Side-chain edits in a nanobody modelled against a WYL domain-containing protein

The target is a WYL domain-containing protein from Bacillaceae.

Target sequence: MNQLLEQYRVARIPIEMIYMANDGSITHRNIMALHINNKTMTAFCYLRQTKRTFLLENILSFRPLKKKYVNEVI

Starting nanobody: QVQLVESGGGLVQPGGSLRLSCAASGFFSSDDVMIWVRQAPGKGPEWIAYIEPEVSSIRDDSTKGRFTISRDNAKNTLYLQMTSLKPEDTALYYCARTRWGGGGFEYRGPGTQVTVSS

This is the structural model for those sequences.
Amino acid sequence: MNQLLEQYRVARIPIEMIYMANDGSITHRNIMALHINNKTMTAFCYLRQTKRTFLLENILSFRPLKKKYVNEVI
Amino acid sequence: QVQLVESGGGLVQPGGSLRLSCAASGFFSSDDVMIWVRQAPGKGPEWIAYIEPEVSSIRDDSTKGRFTISRDNAKNTLYLQMTSLKPEDTALYYCARTRWGGGGFEYRGPGTQVTVSS
Repeated sequence: MNQLLEQYRVARIPIEMIYMANDGSITHRNIMALHINNKTMTAFCYLRQTKRTFLLENILSFRPLKKKYVNEVI
Repeated sequence: QVQLVESGGGLVQPGGSLRLSCAASGFFSSDDVMIWVRQAPGKGPEWIAYIEPEVSSIRDDSTKGRFTISRDNAKNTLYLQMTSLKPEDTALYYCARTRWGGGGFEYRGPGTQVTVSS
């Protein structure tokens, strides 16, 4: 899991992810990973236009952001 | 309109098994993700498992290989098979639906109670 996220971070590939927030809500996020350690990922959140820290354990699934959504994030 | 209704909870002895169901109204698409989440008394919510049309995943750290997620597309029903149940598994179990692409609202059901006690 962390190895694939790190590959996307190094390649500067934007990703979309399904994430469980602290209140238990399941959310979709578009992000650019900036820093990853063994517990957290710091990423630029395109919706909020700010850096956010995410718990790795609450990332359910992620994939590269499809081309058709690139304009929404950049 | 999307509705999710969970069933199959109840009181069970330690070591027992339960199969939870989540009946969904409406149709799945290739961008839909279905998730089981639980919330124990006094604790924060914990995702258990999720499934996409072609792919599934189970959280290993809390279930330790005791839970299996599956779905029946013909019935629009999501399942969670639980075995070797422990008192620590006591919680409200609910299912949730979201989708890739960011266009849909999250939908969740009211939950079904699972109580593991002698």

Nothing here is measured in a laboratory: both structures and outcomes are computed predictions.

1. The first variant is Arg59Lys/Arg99Phe/Glu106Asp, with residues numbered sequentially along each chain. In the binder, CDR2's Arg59 hydrogen-bonds to the backbone of target Glu57. In CDR3, Arg99 grazes target Ile18 and His28, while Glu106 lies against target Ser25 and Ile26, bonding to the latter's backbone. The modelled interaction is essentially unchanged, so the starting design remains the current lead. The variant cannot be placed reliably, leaving its contacts unknown.

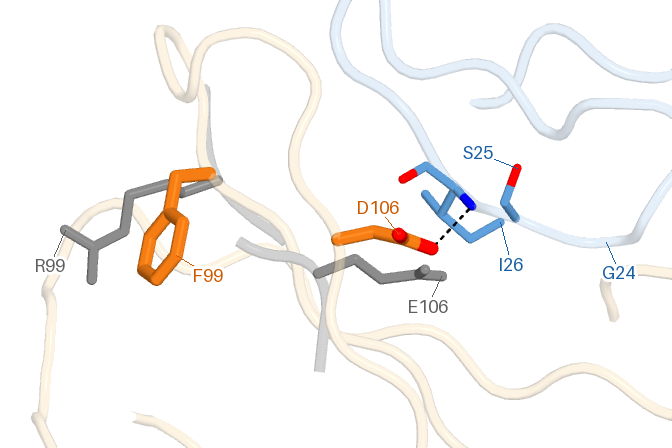
Glu106Asp and Arg99Phe, with old side chains in gray, new ones in orange, and target Gly24, Ser25 and Ile26 in blue. Here and below, any dashes link polar atoms that lie close in one sampled model; the text counts only contacts that most of the models share.

2. Thr98Met/Trp100Tyr/Glu106Arg alters CDR3. Thr98 rests on target Ile18 and Ile26, Glu106 also meets Ile26, and Trp100 spans target strand residues Glu16 to Ile18, His28, and Ser61 to Arg63. The computed effect is about neutral, and the edits are dropped. No dependable pose emerges, though tyrosine may preserve some aromatic packing.

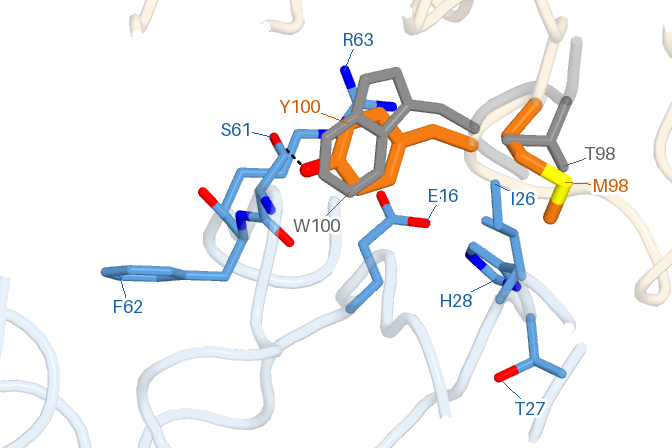
Trp100Tyr and Thr98Met among target Glu16, Ile26 to His28, and Ser61 to Arg63.

3. Gly102Pro/Phe105Lys replaces a CDR3 glycine that brushes target His28 and a phenylalanine with no lasting target contact. The modelled interaction holds roughly level, and the current lead stands. Binder Arg59 gains a hydrogen bond to target Asn58, but both new residues remain peripheral, which may explain the tolerance.

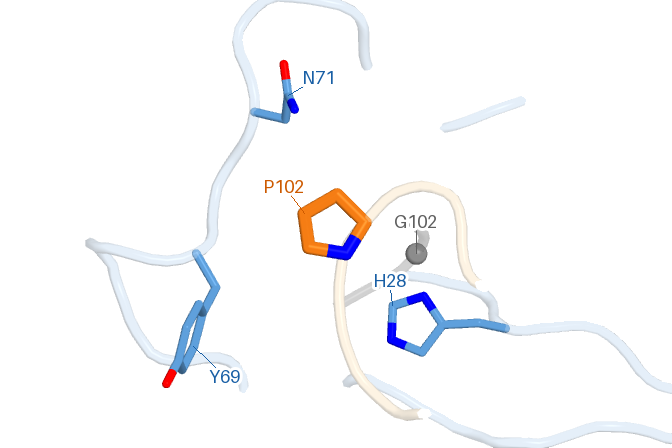
Gly102Pro with target His28, Tyr69 and Asn71.

4. Ile35Leu/Arg59His changes the CDR1 isoleucine seated on target Ile26 and Leu60, along with the arginine bonded to target Glu57. The pair is computed to be unfavorable. Its binding geometry is uncertain. Leucine's different branching may fit the hydrophobic patch less well, or histidine may fall short of the target backbone.

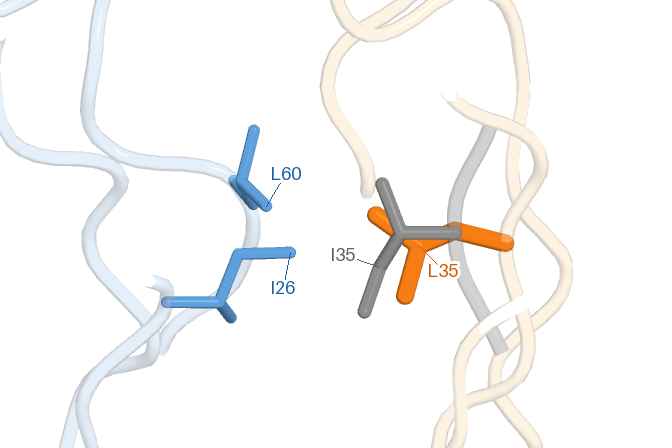
Ile35Leu with target Ile26 and Leu60.

5. In Ile35Arg/Arg99Thr/Trp100Gln, the binder exchanges its contact with target Ile26 and Leu60, the lightly engaged Arg99, and the broadly packed tryptophan. The modelled interaction gets weaker. No reliable arrangement is found, but polar side chains at 35 and 100 would plausibly cover the target's nonpolar surface poorly.

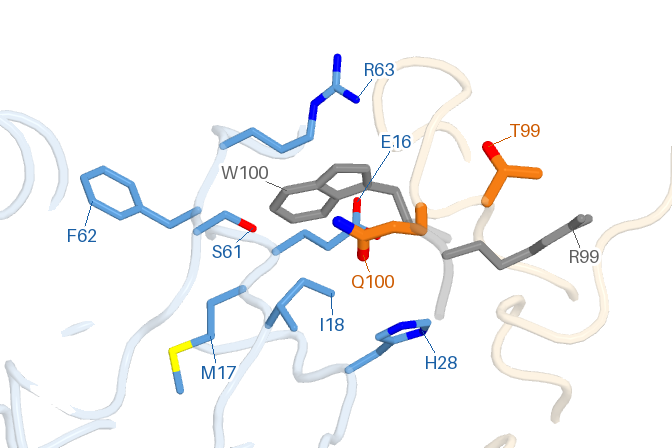
Trp100Gln and Arg99Thr with target Glu16 to Ile18, His28, and Ser61 to Arg63.

6. Ile35Met/Trp100Glu/Gly102Ser edits the same two packing residues and the glycine beside target His28. The computed result is unfavorable, and the pose is unresolved. Glutamate lacks the indole's broad face and could be repelled by target Glu16, although the other edits may contribute.

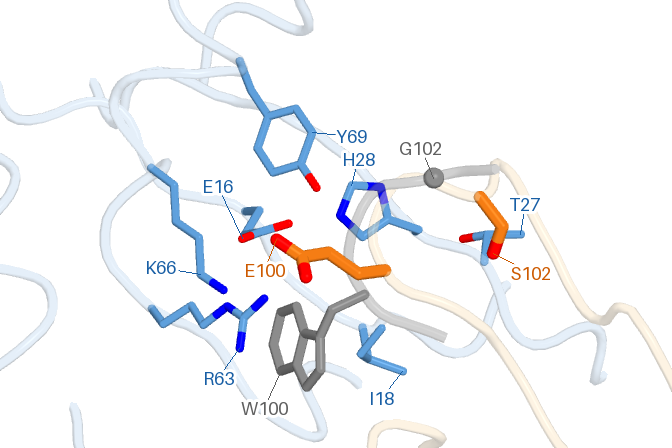
Trp100Glu and Gly102Ser laid onto the earlier design's pose, with target residues including Glu16, Ile18, His28 and Arg63.

7. Val55Glu/Gly102Pro involves a CDR2 valine with no persistent target contact and, again, the glycine near target His28. This combination weakens the modelled interaction and yields no trustworthy contacts to explain why. Since Pro102 is tolerated in variant 3, suspicion falls on Glu55, though it is not tested alone.

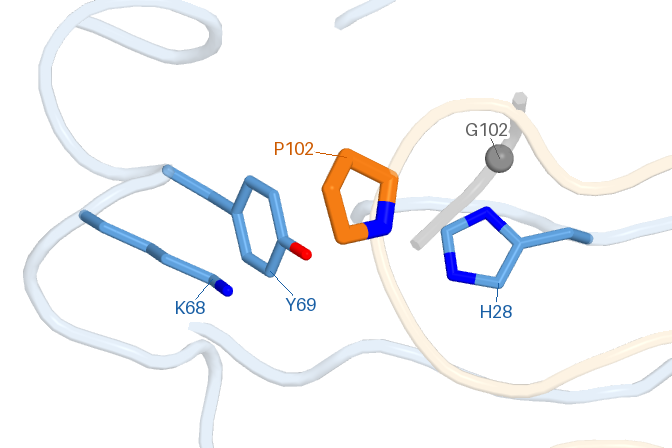
Gly102Pro superimposed on the earlier design's pose, with target His28, Lys68 and Tyr69.

8. Glu52Asp/Phe105Arg shortens the CDR2 acid that hydrogen-bonds to target Ser61 and replaces the unengaged CDR3 phenylalanine. The modelled interaction gets much stronger, and this variant becomes the current lead. Neither new residue touches the target consistently. Binder Val37 now meets target Ile26, while binder Trp47 leaves target Met20 and binder Tyr50 loses its bond to the backbone of target Leu60. These contacts do not explain so large a gain; an indirect effect on loop shape is possible.

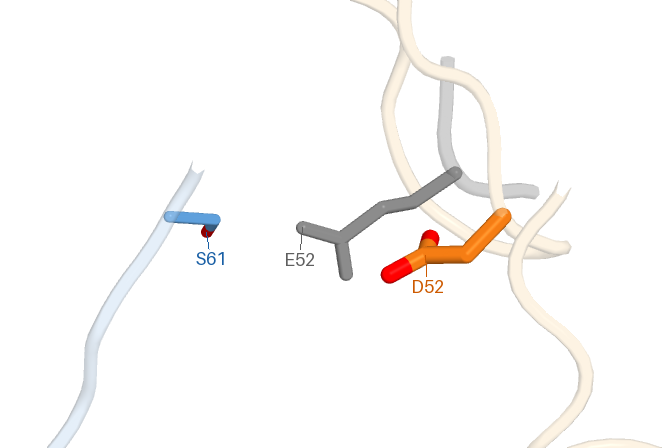
Glu52Asp with target Ser61.

9. Ile35Glu/Gly101Leu affects the isoleucine on target Ile26 and Leu60 and a CDR3 glycine whose backbone bonds to target Glu16 and His28. Against the new lead, it is computed to be highly unfavorable. With no credible pose, the likely causes are a charge placed against hydrophobic residues, a crowded loop at 101, or both.

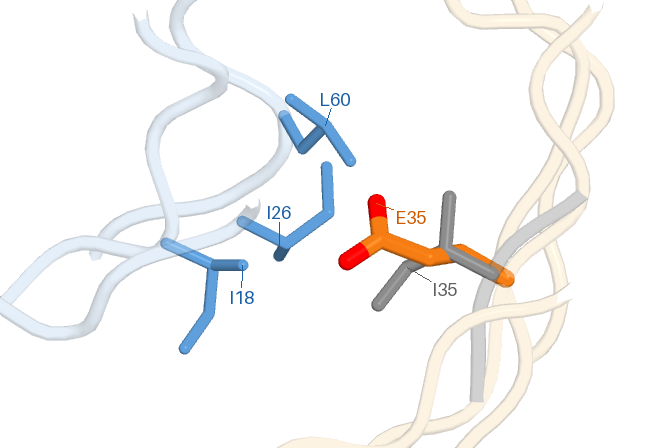
Ile35Glu laid onto the earlier design's pose, with target Ile18, Ile26 and Leu60.

10. Tyr50Ala/Thr98Asp/Trp100Arg replaces the CDR2 ring lying on target Leu60 and Ser61, the threonine on target Ile18 and Ile26, and the tryptophan across the target strands. A much weaker modelled interaction follows, without a settled pose. Losing two aromatic surfaces while bringing charges toward target Ile18 probably undermines the packing.

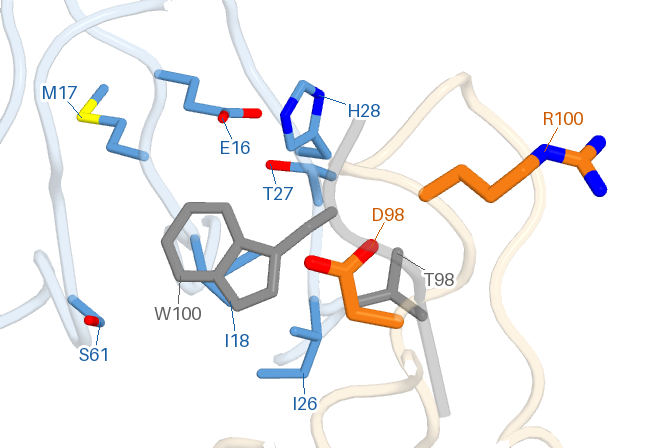
Trp100Arg and Thr98Asp overlaid on the earlier design's pose, with target Glu16 to Ile18, Ile26 to His28, and Ser61.

11. Thr98Phe/Trp100Arg/Glu106Met changes CDR3 residues that between them cover target Ile18, Ile26 and the neighboring strand surface. The set is computed to be strongly unfavorable, and its contacts cannot be assigned. Trp100Arg, shared with variant 10, is a plausible cause, as it puts positive charge near target Arg63. Phenylalanine may also be too bulky at 98.

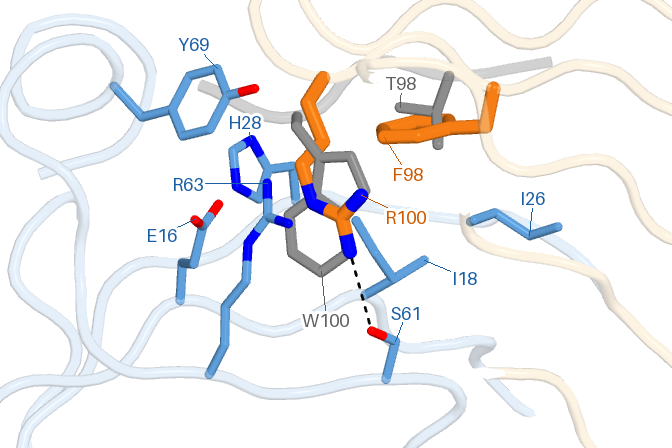
Trp100Arg and Thr98Phe with target residues including Glu16, Ile18, Ile26, His28 and Arg63.

12. Ser56Pro/Thr98Ile/Gly104Ser combines an edit to the threonine on target Ile18 and Ile26 with two at loop positions lacking steady contacts. The modelled interaction gets stronger, making this the current lead. Ile98 keeps both partners and adds target Thr27 and His28, while Pro56 and Ser104 stay unengaged. Binder Trp47 and Tyr50 recover the contacts lost in variant 8, and binder Pro45 reaches target Asp23. In exchange, binder Val37, Arg59 and Tyr94 lose contacts with target Ile26, Glu57 and Gly24, respectively. Isoleucine, branched like threonine but larger and nonpolar, probably suits this patch, though its contribution is not isolated.

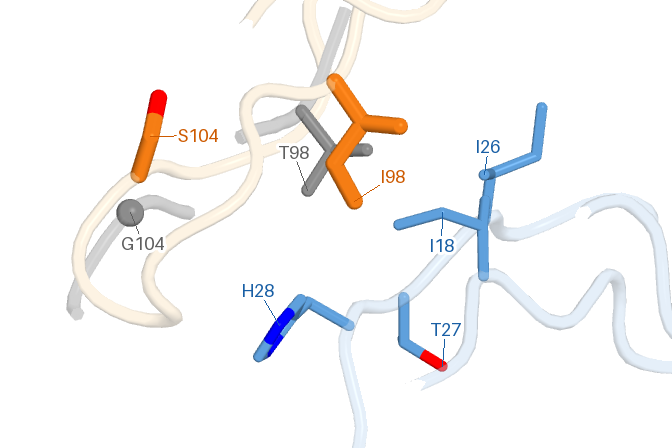
Thr98Ile and Gly104Ser with target Ile18, Ile26, Thr27 and His28.

13. Ser29Phe/Ser30Asp/Arg99Ala alters two CDR1 serines with no stable target contact and the arginine that skims target His28. The modelled interaction weakens sharply. No convincing pose remains, and the old contacts offer little explanation; the edits might disturb the binder's own loops.

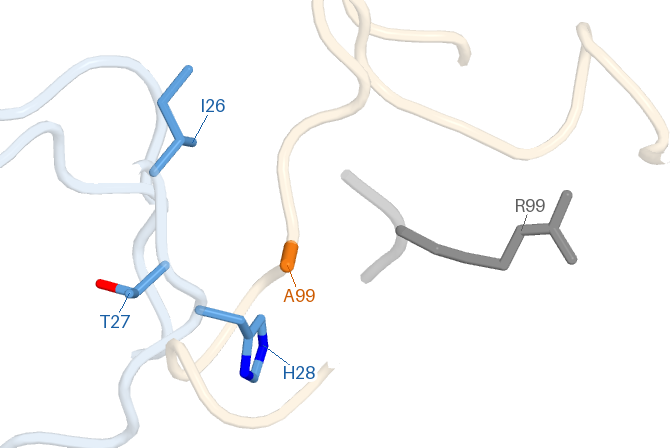
Arg99Ala placed on the earlier design's pose, with target Ile26, Thr27 and His28.

14. Ile35Leu/Tyr50Met changes two residues that share target Leu60. Ile35 also touches target Ile26, while Tyr50 meets target Ser61 and bonds to the Leu60 backbone. These edits are computed to be very unfavorable. Leu35 retains only Ile26, and Met50 keeps its packing but loses the hydrogen bond. A looser hold on target Leu60 is the likely cost, consistent with Ile35Leu's presence in variant 4.

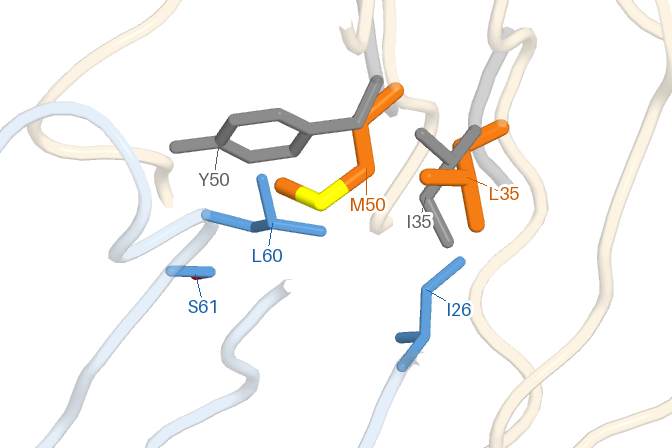
Tyr50Met and Ile35Leu with target Ile26, Leu60 and Ser61.

15. Tyr50Arg/Asp52Tyr/Gly101Pro replaces that same tyrosine, an aspartate that in the current lead bonds to target Ser61, and a glycine now just brushing target Glu16, His28 and Lys68. The modelled interaction gets far weaker. Arg50 holds target Leu60, backbone bond included, but loses Ser61; Tyr52 and Pro101 make only glancing contacts. Binder Glu106 loses its bond to target Ile26, although binder Val33 and Arg59 gain target Ile18 and Asn58, respectively. Lost contact around target Ser61, or proline's restriction of the backbone beside Trp100, could account for the decline.

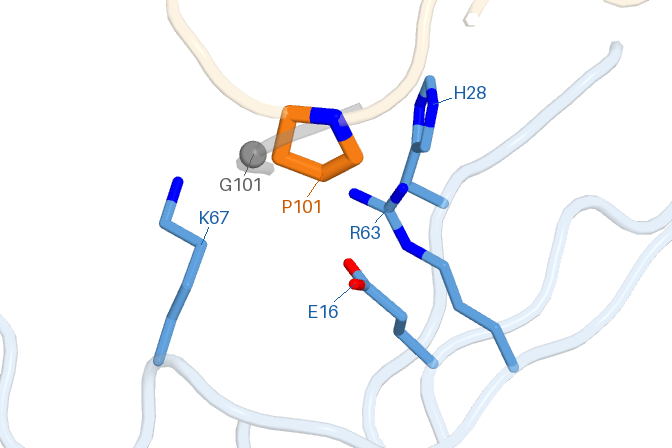
Gly101Pro with target Glu16, His28, Arg63 and Lys67.

16. Pro53Asp/Arg99Ala/Gly102Pro edits an unengaged CDR2 proline and two CDR3 residues at the edge of target His28. The combination is computed to be favorable and becomes the current lead. Asp53 finds no steady partner, Ala99 grazes target Ile18 and His28, and Pro102 grazes target His28 and Asn30. Binder Val33 gains packing against target Ile18. Altered loop conformation may help, but Pro102 also appears in neutral and weaker variants, so it earns no separate credit. Ala99's presence here suggests that the CDR1 edits drive the loss in variant 13.

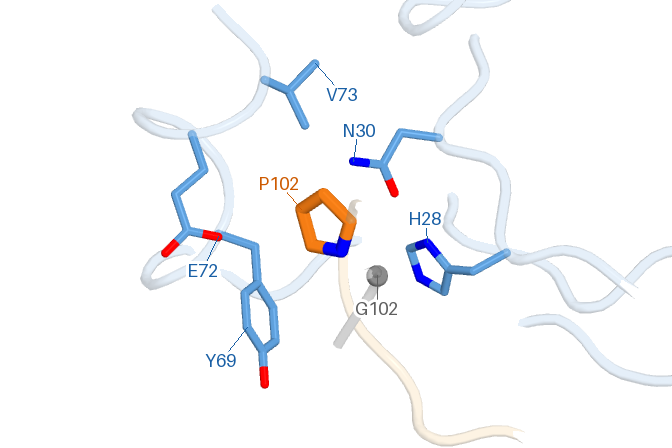
Gly102Pro with target His28, Asn30, Tyr69, Glu72 and Val73.

Variant 16 is the best design overall, carrying Glu52Asp/Pro53Asp/Ser56Pro/Thr98Ile/Arg99Ala/Gly102Pro/Gly104Ser/Phe105Arg. Its modelled interaction is much stronger than the starting design's, although confidence in the predicted interface is only moderate.

Final sequence: QVQLVESGGGLVQPGGSLRLSCAASGFFSSDDVMIWVRQAPGKGPEWIAYIDDEVPSIRDDSTKGRFTISRDNAKNTLYLQMTSLKPEDTALYYCARIAWGPGSREYRGPGTQVTVSS

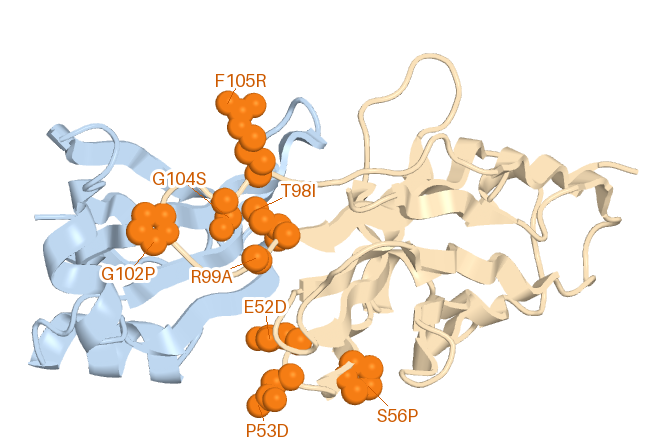
The whole final complex, with the target in pale blue, the binder in pale orange, and side chains that differ from the start as orange spheres.

The predictions favor a binder that covers the target's hydrophobic strand residues with well-fitted nonpolar side chains: Ile35 on target Ile26 and Leu60, Ile98 on target Ile18 and Ile26, Val33 on target Ile18, and framework Pro45 and Trp47 on target Met20. They also favor aromatic rings at binder positions 100 and 50, with tryptophan spanning the strands and tyrosine bonding to the backbone of target Leu60. Around this core, binder Asp52 bonds to target Ser61, Arg59 forms a salt bridge with target Glu57, the Gly101 backbone bonds to target His28, and Glu106 and Arg108 bond to the target backbone at Ile26 and Gly24, respectively.

Because every variant combines edits, the cautions are inferences. The predictions disfavor replacing binder Ile35, even with leucine, putting glutamine or a charged residue at 100, giving up Tyr50, or enlarging Gly101. Loop positions with little target contact also deserve attention, since edits there accompany both large computed gains and large computed losses.